The site on this target, a SigE family RNA polymerase sigma factor from Nocardioides plantarum, poses a mixed chemical problem. Its helices present leucines, alanines, serines and threonines among arginines and glutamates, so a binder has to cover a partly nonpolar surface while accommodating charges of both signs. All structures and outcomes here are computed predictions, and none has been tested experimentally.

Target sequence: MTEKLRAPSASAGRWQVAGSAGPTGFEEYAVARGPWLQRVAFLLSGDAHLAQDLAQSTLVQAHRSWKRVQAADDPNAYVRRILVNELRTLQRRRSWSEVVSDEPATLRLAPAGDDVEVGVVQRLEVERLLGRLSPRARAVLTLRYLEDLPATEVADLLGLSPSSVRSATSRALTRLAEITSTEAHDDDR

Starting 67-residue minibinder: RRRDRESDRRKKERKYREFKREYERELRKVKKYLKDSGVSGGLDAFIIALMEEDMREFEEEFEREMR

Backbone model:
């Protein structure tokens, strides 16, 4: 399973060649955006099997709401909201207790090719480390920095206050720095 | 009315100062972790840049609210 680790830019795809029109058909959208959806689902959930189920369920819901997705100013944002809602529904059944998956699932998203730029290498390092974070920290960093959303939009998606999102952001970045520091010491042995 | 507006302004300023202190405390922790570990290169700079951008975004939001 080889995927690009960068979030694809919205509206840069084939279905928008003739201007600002949204995607023309669901199948075309699913082919073009399925890999992105799988990646975001994995980054949010931390579990490769859950991510596959979430991405599939999200595409089913996007198909059912296709007229709304097609008419949206940002179809990817609409579909992302479906994904986040699906994840939150699942997490409510299991409680939002801290559940951190072991590292193996993160390795499946490593890049396959030589098209990685320097800035992308640093982004790949952050993505690897996301697997070491609590579900809340992972979700906040994924949405804030890998999906490039402002704190207010992340707050709306996750049902948090903007101040809670900002506090969670700073703590998650501190945790990343702590993990990085520990790994540097281990490498020096 | 004037007191209510002044009270709201003081609450916003207090909230801003509280968040700024918390964020600066977290940023100092990050810099210490990265400095003490000898972690080199892009990852340390990347994490710090993200924190500084988040703080800058909050400061802009605060200034807009105080207008």
């Amino acid at each position: 399973m080889t995927e690009k680790l960068r979030a694809p830019s919205a509206s840069a795809g084939r279905w928008q060649v003739a201007g600002s029109a949204g995607p023309t058909g669901f199948e075309e959208y699913a082919v073009a955006r399925g890999p992105w959806l799988q990646r975001v689902a994995f980054l949010l959930s931390g579990d490769a099997h859950l991510a596959q189920d979430l991405a599939q369920s999200t595409l089913v819901q996007a198909h059912r709401s296709w007229k709304r997705v097609q008419a949206a100013d940002d179809p990817n944002a609409y579909v992302r909201r479906i994904l986040v809602n699906e994840l939150r529904t699942l997490q409510r059944r299991r409680s939002w207790s801290e559940v951190v998956s072991d590292e193996p699932a993160t390795l499946r998203l490593a890049p396959a090719g030589d098209d990685v730029e320097v800035g992308v290498v640093q982004r790949l390092e952050v993505e690897r480390l996301l697997g070491r974070l609590s579900p809340r920290a992972r979700a906040v960093l994924t949405l804030r920095y890998l999906e490039d959303l402002p704190a207010t939009e992340v707050a709306d998606l996750l049902g948090l206050s903007p101040s809670s999102v900002r506090s969670a952001t700073s703590r998650a970045l501190t945790r990343l720095a702590e993990i990085t520091s520990t790994e540097a010491h281990d490498d020096d042995r | 009315r004037r007191r209510d507006r002044e009270s709201d302004r003081r609450k916003k300023e207090r909230k801003y100062r509280e968040f700024k202190r918390e964020y600066e405390r977290e940023l100092r922790k990050v810099k210490k972790y990265l400095k003490d570990s000898g972690v080199s290169g892009g990852l340390d700079a990347f994490i710090i840049a993200l924190m500084e951008e988040d703080m800058r975004e909050f400061e802009e939001e605060f200034e807009r609210e105080m207008r």

The binder meets the target with two helices joined by a loop. All mutations are in the binder, and each step is compared with the baseline, the best design up to that point.

The first step combines F19D, S37L and F46L, and is predicted to impair binding. In the starting design, F19 lies against target R166, S37 against target S181, and F46 against target Q122 and V126. The mutant cannot be placed reliably, so its contacts are unknown and no single mutation can be blamed.

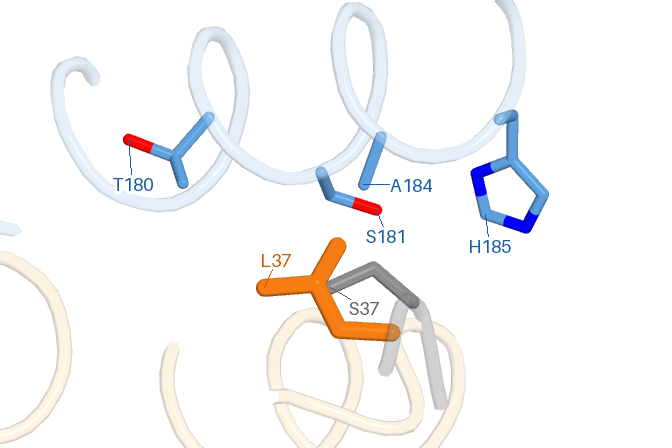
S37L near target T180, S181, A184 and H185, with the old side chain gray, the new one orange and target residues blue. These views use one predicted model apiece and draw its polar contacts as dashes; the text follows the consensus of the predictions, so the two can differ.

With E22A, D54S and F58L together, the design is expected to be a weaker binder. E22 forms a salt bridge with target R171, D54 pairs with target R144 and R166, and F58 rests on that same R166. Removing carboxylates that face arginines is a plausible cost, but the mutant's position is too uncertain to confirm it.

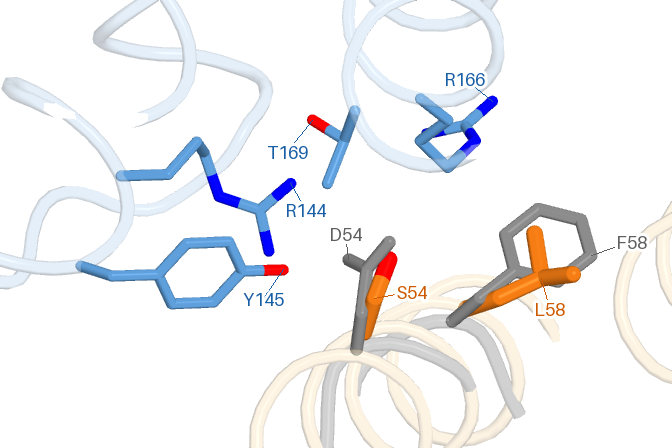
D54S and F58L with target R144, Y145, R166 and T169.

Next comes D44M, in the second helix, and the modelled interface improves. The aspartate makes no lasting contact, whereas methionine reaches target A177, T180 and S181. A flexible, nonpolar side chain probably covers these small residues better than a short, charged one that prefers water. Binder I47 also gains contact with target A177 as binder L34 loses it. D44M enters the baseline.

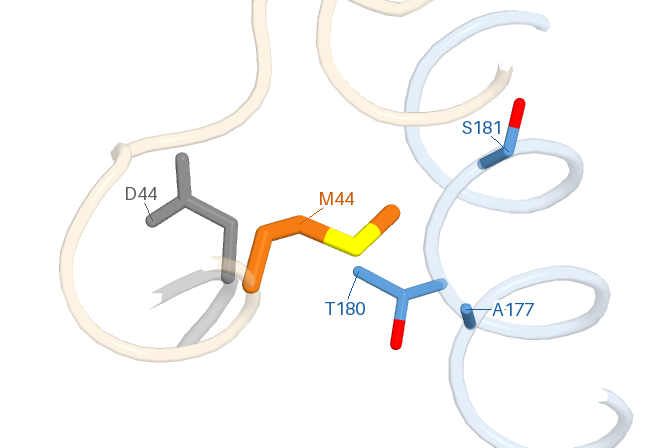
D44M with target A177, T180 and S181.

Y23Q, V39T and I47D, made together, are expected to hurt badly. In the baseline, Y23 meets target S170, the loop residue V39 meets target T180 and A184, and I47 sits against target L173, L176 and A177. No dependable model of the complex emerges. Putting a charge against the leucines is the likeliest culprit, though it is not tested alone.

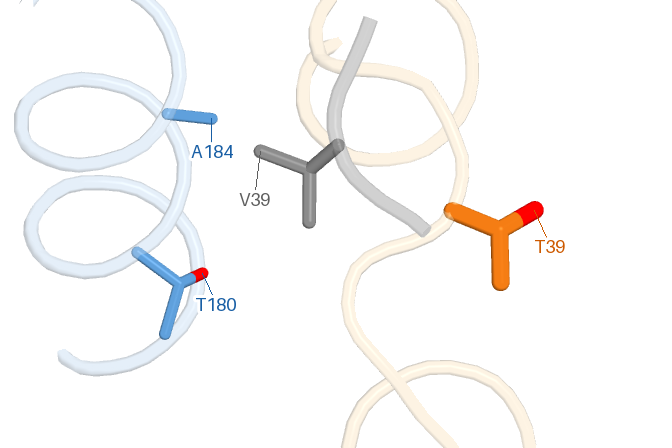
V39T with target T180 and A184.

L43R, near the start of the second helix, is predicted to be very harmful. The leucine lies against target T180, and the arginine variant has no trustworthy placement. A long, charged side chain may fit poorly where a compact hydrocarbon sat.

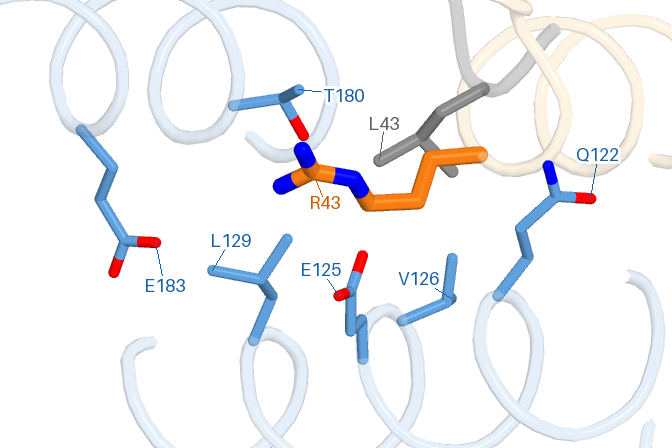
L43R with target Q122, E125, V126, L129, T180 and E183.

In the first helix, Y23M is predicted to improve binding. The tyrosine rests on target S170, while methionine only grazes S170 and R166, and binder V39 loses its contact with target T180. These contacts do not explain the gain. Y23M joins D44M in the baseline.

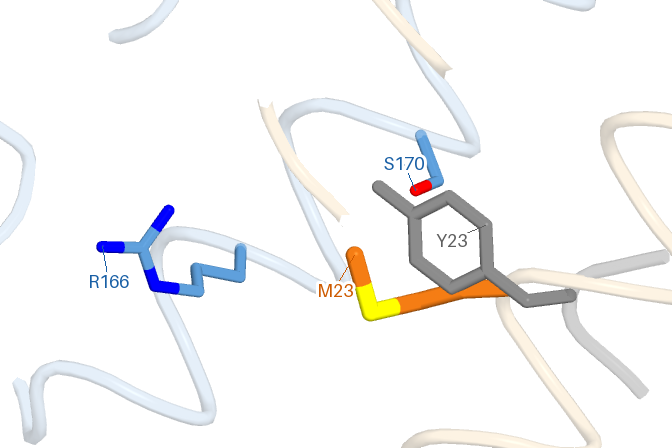
Y23M with target R166 and S170.

With G42H, the modelled interface deteriorates sharply. The glycine, at the beginning of the second helix, just brushes target Q122, and histidine makes fuller contact with it. More contact is evidently not enough. The ring may crowd a close approach, or the backbone next to the loop may need glycine's freedom.

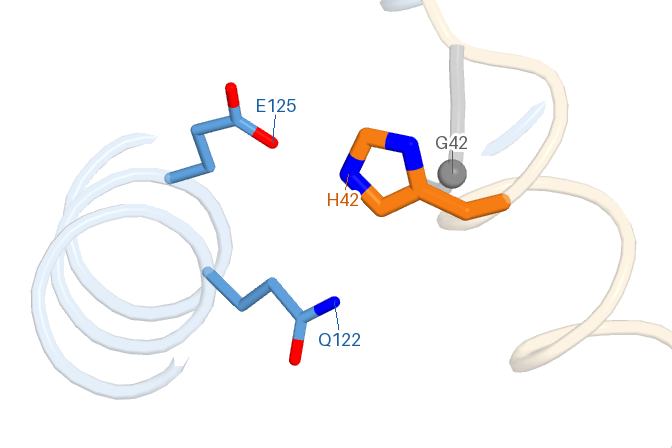
G42H with target Q122 and E125.

The combination of M44A, F46L and F58L is expected to give a much weaker binder. Alanine gives up the methionine's hold on target A177, T180 and S181, and L46 no longer reaches target Q122, while L58 still meets target R166. Binder Y33 gains hydrogen bonds to target E178 and S181, which apparently do not compensate. Shortening positions 44 and 46 is the probable cost, but their shares cannot be separated.

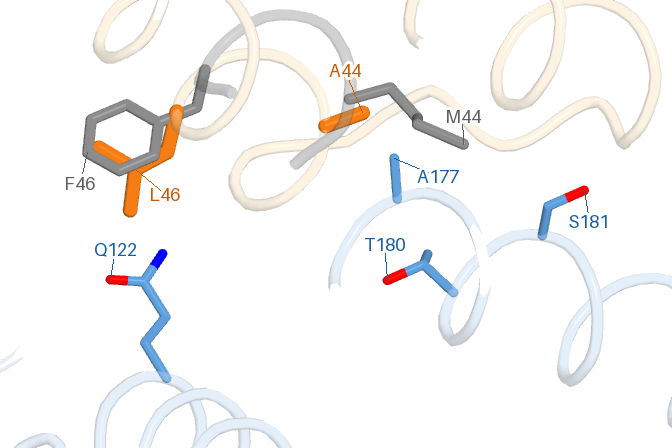
F46L and M44A with target Q122, A177, T180 and S181.

I47L is predicted to be harmless, though no better. Leucine keeps the isoleucine's contacts with target L176 and A177 but lets go of L173. This suggests that the nonpolar patch tolerates a change of branching at the same size. The baseline keeps I47.

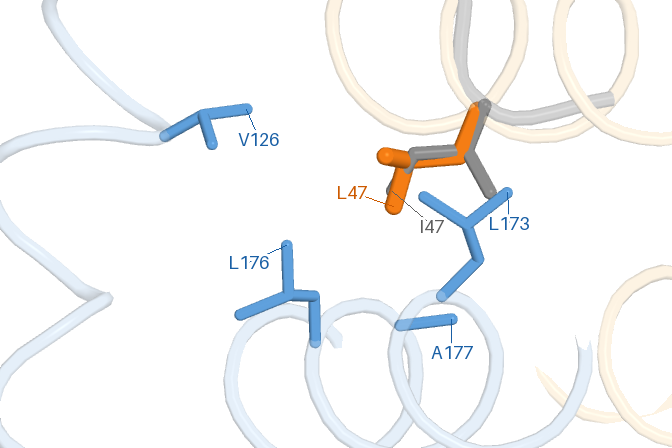
I47L with target V126, L173, L176 and A177.

L43R, now on the baseline that carries M23, is again predicted to impair binding severely. Like the leucine, the arginine lies against target E125 and T180. It adds salt bridges to target E125 and E183 and a hydrogen bond involving the backbone with Q122, but it also approaches the positive target R128. Repulsion and the cost of stripping water from a charge may outweigh the new pairings.

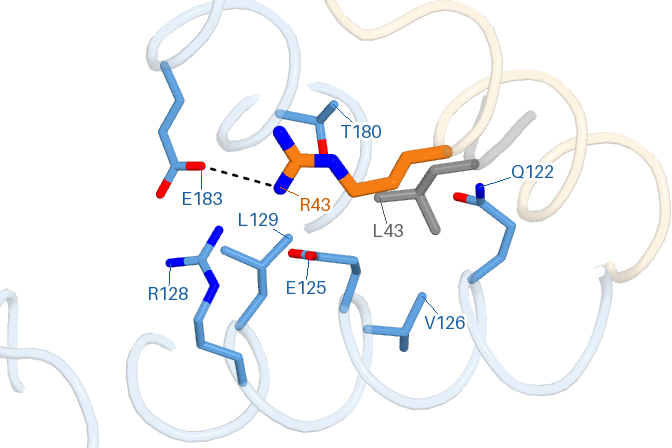
L43R with target Q122, E125, V126, R128, L129, T180 and E183.

Y33R, late in the first helix, is expected to hurt considerably. The tyrosine spreads over target A177, E178 and S181, whereas arginine retains only a glancing contact with S181 and forms no salt bridge to E178. Further along the helix, binder F19, E22 and E26 also lose contacts, suggesting that the broad ring helps seat the whole helix.

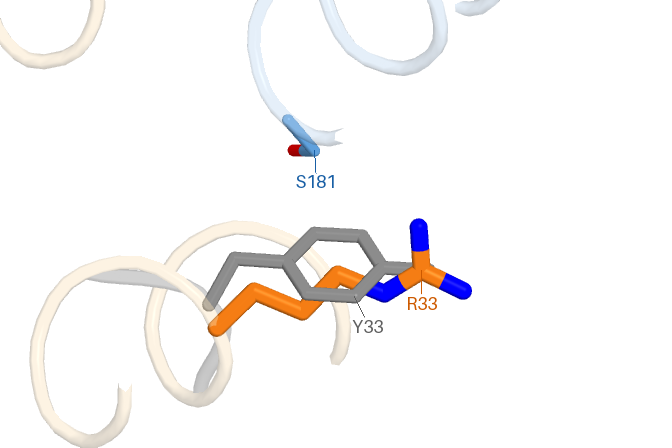
Y33R with target S181, the old binder superimposed on the new pose.

When E26D, E57A and E61W are combined, the modelled interface deteriorates markedly. E26 lies on target S170 and hydrogen bonds to T174, but the shorter aspartate scarcely reaches either. A57 loses the glutamate's salt bridges to target R144 and R166, and W61 leans on R166 where E61 paired with its charge. Lost reach and lost charge pairing could both contribute.

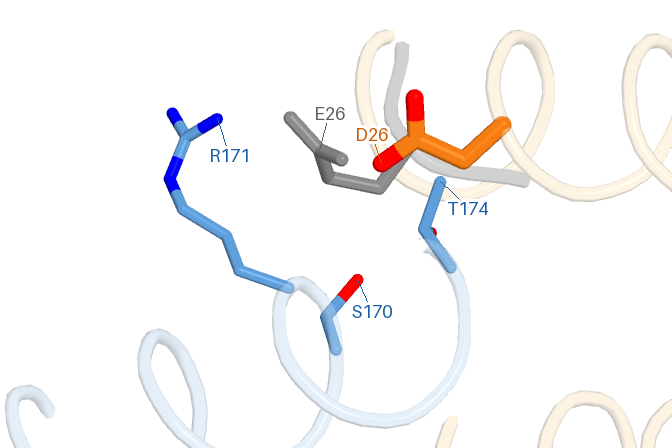
E26D with target S170, R171 and T174.

In the loop, V39A is predicted to leave binding essentially unchanged. Valine touches target A184 and alanine does not, so this peripheral contact seems to be worth little. The baseline keeps V39.

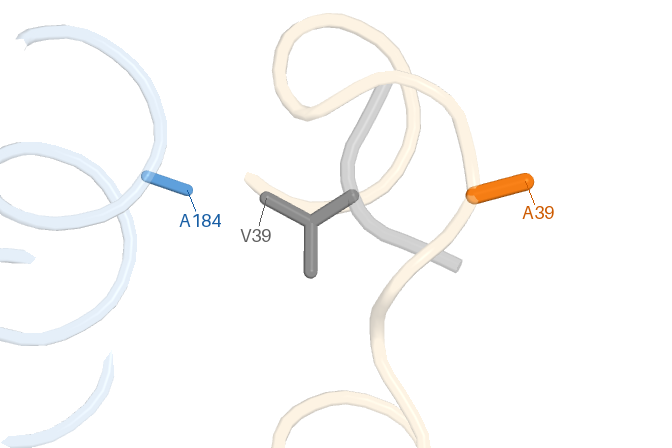
V39A with target A184.

E13R, Y33K and R64E together are predicted to be very harmful. Positions 13 and 64 make no persistent contact with the target before or after. K33 merely skims target E178 and S181 and leaves A177 uncovered, and binder F19, E22 and E26 lose the same contacts as with Y33R. That resemblance points to the missing tyrosine, although the other charge changes may matter too.

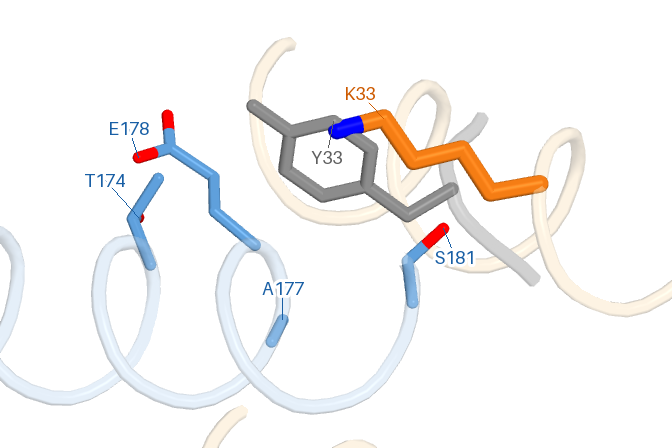
Y33K with target T174, A177, E178 and S181.

The step combining F19D, G41H and F58L is expected to help. In the baseline F19 rests on target S163; aspartate keeps that contact and adds a hydrogen bond, which suits a serine hydroxyl. L58 meets target R166 as the phenylalanine did, and loop position 41 stays clear of the target with either residue. Binder D54 gains a hydrogen bond to target Y145 while losing its salt bridge to R166. All three mutations are kept, and none can be credited alone. F19D and F58L also appeared in combinations predicted to be weaker, so a group's outcome is a poor verdict on each member.

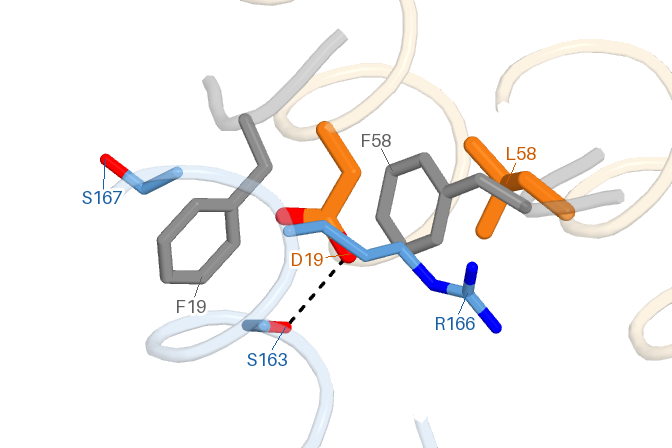
F19D and F58L with target S163, R166 and S167.

This design, carrying F19D, Y23M, G41H, D44M and F58L, is the best overall. Its interface is modelled with confidence, and it is predicted to bind far better than the starting design.

Final sequence: RRRDRESDRRKKERKYREDKREMERELRKVKKYLKDSGVSHGLMAFIIALMEEDMRELEEEFEREMR

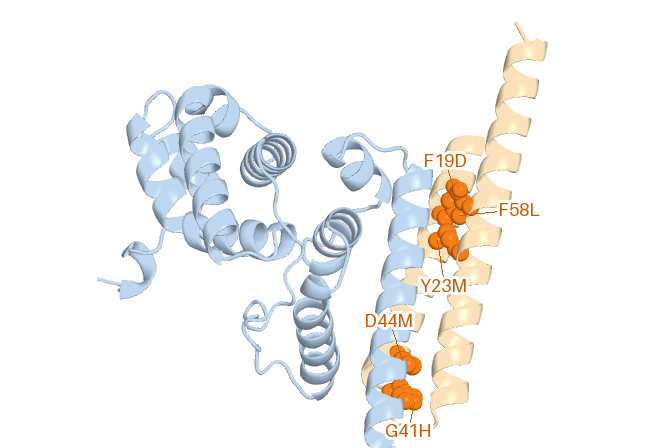
The final complex, with the target pale blue, the binder pale orange and side chains that differ from the start as orange spheres.

For this target, the predictions favor nonpolar coverage of the stretch from L173 to S181. On the binder, that means methionine at 44, isoleucine or leucine at 47, leucine at 43 and tyrosine at 33. L50 and M51 also cover target L173, though neither is varied here. Methionine is preferred to tyrosine at 23 and glycine to histidine at 42, while position 39 tolerates alanine.

Around this core, the favored design offers carboxylates to the target's arginines and hydroxyls. Binder E22 pairs with target R171, D54 and E57 with R144, and E61 with R166, while D19 and E26 hydrogen bond to target S163 and T174. The evidence for these acids, and for phenylalanine at 46, comes only from combined mutations and is less certain. The predictions argue against arginine at 43, a positive side chain in place of Y33 and, more tentatively, an acid at 47 or shorter side chains at 26, 44 and 46.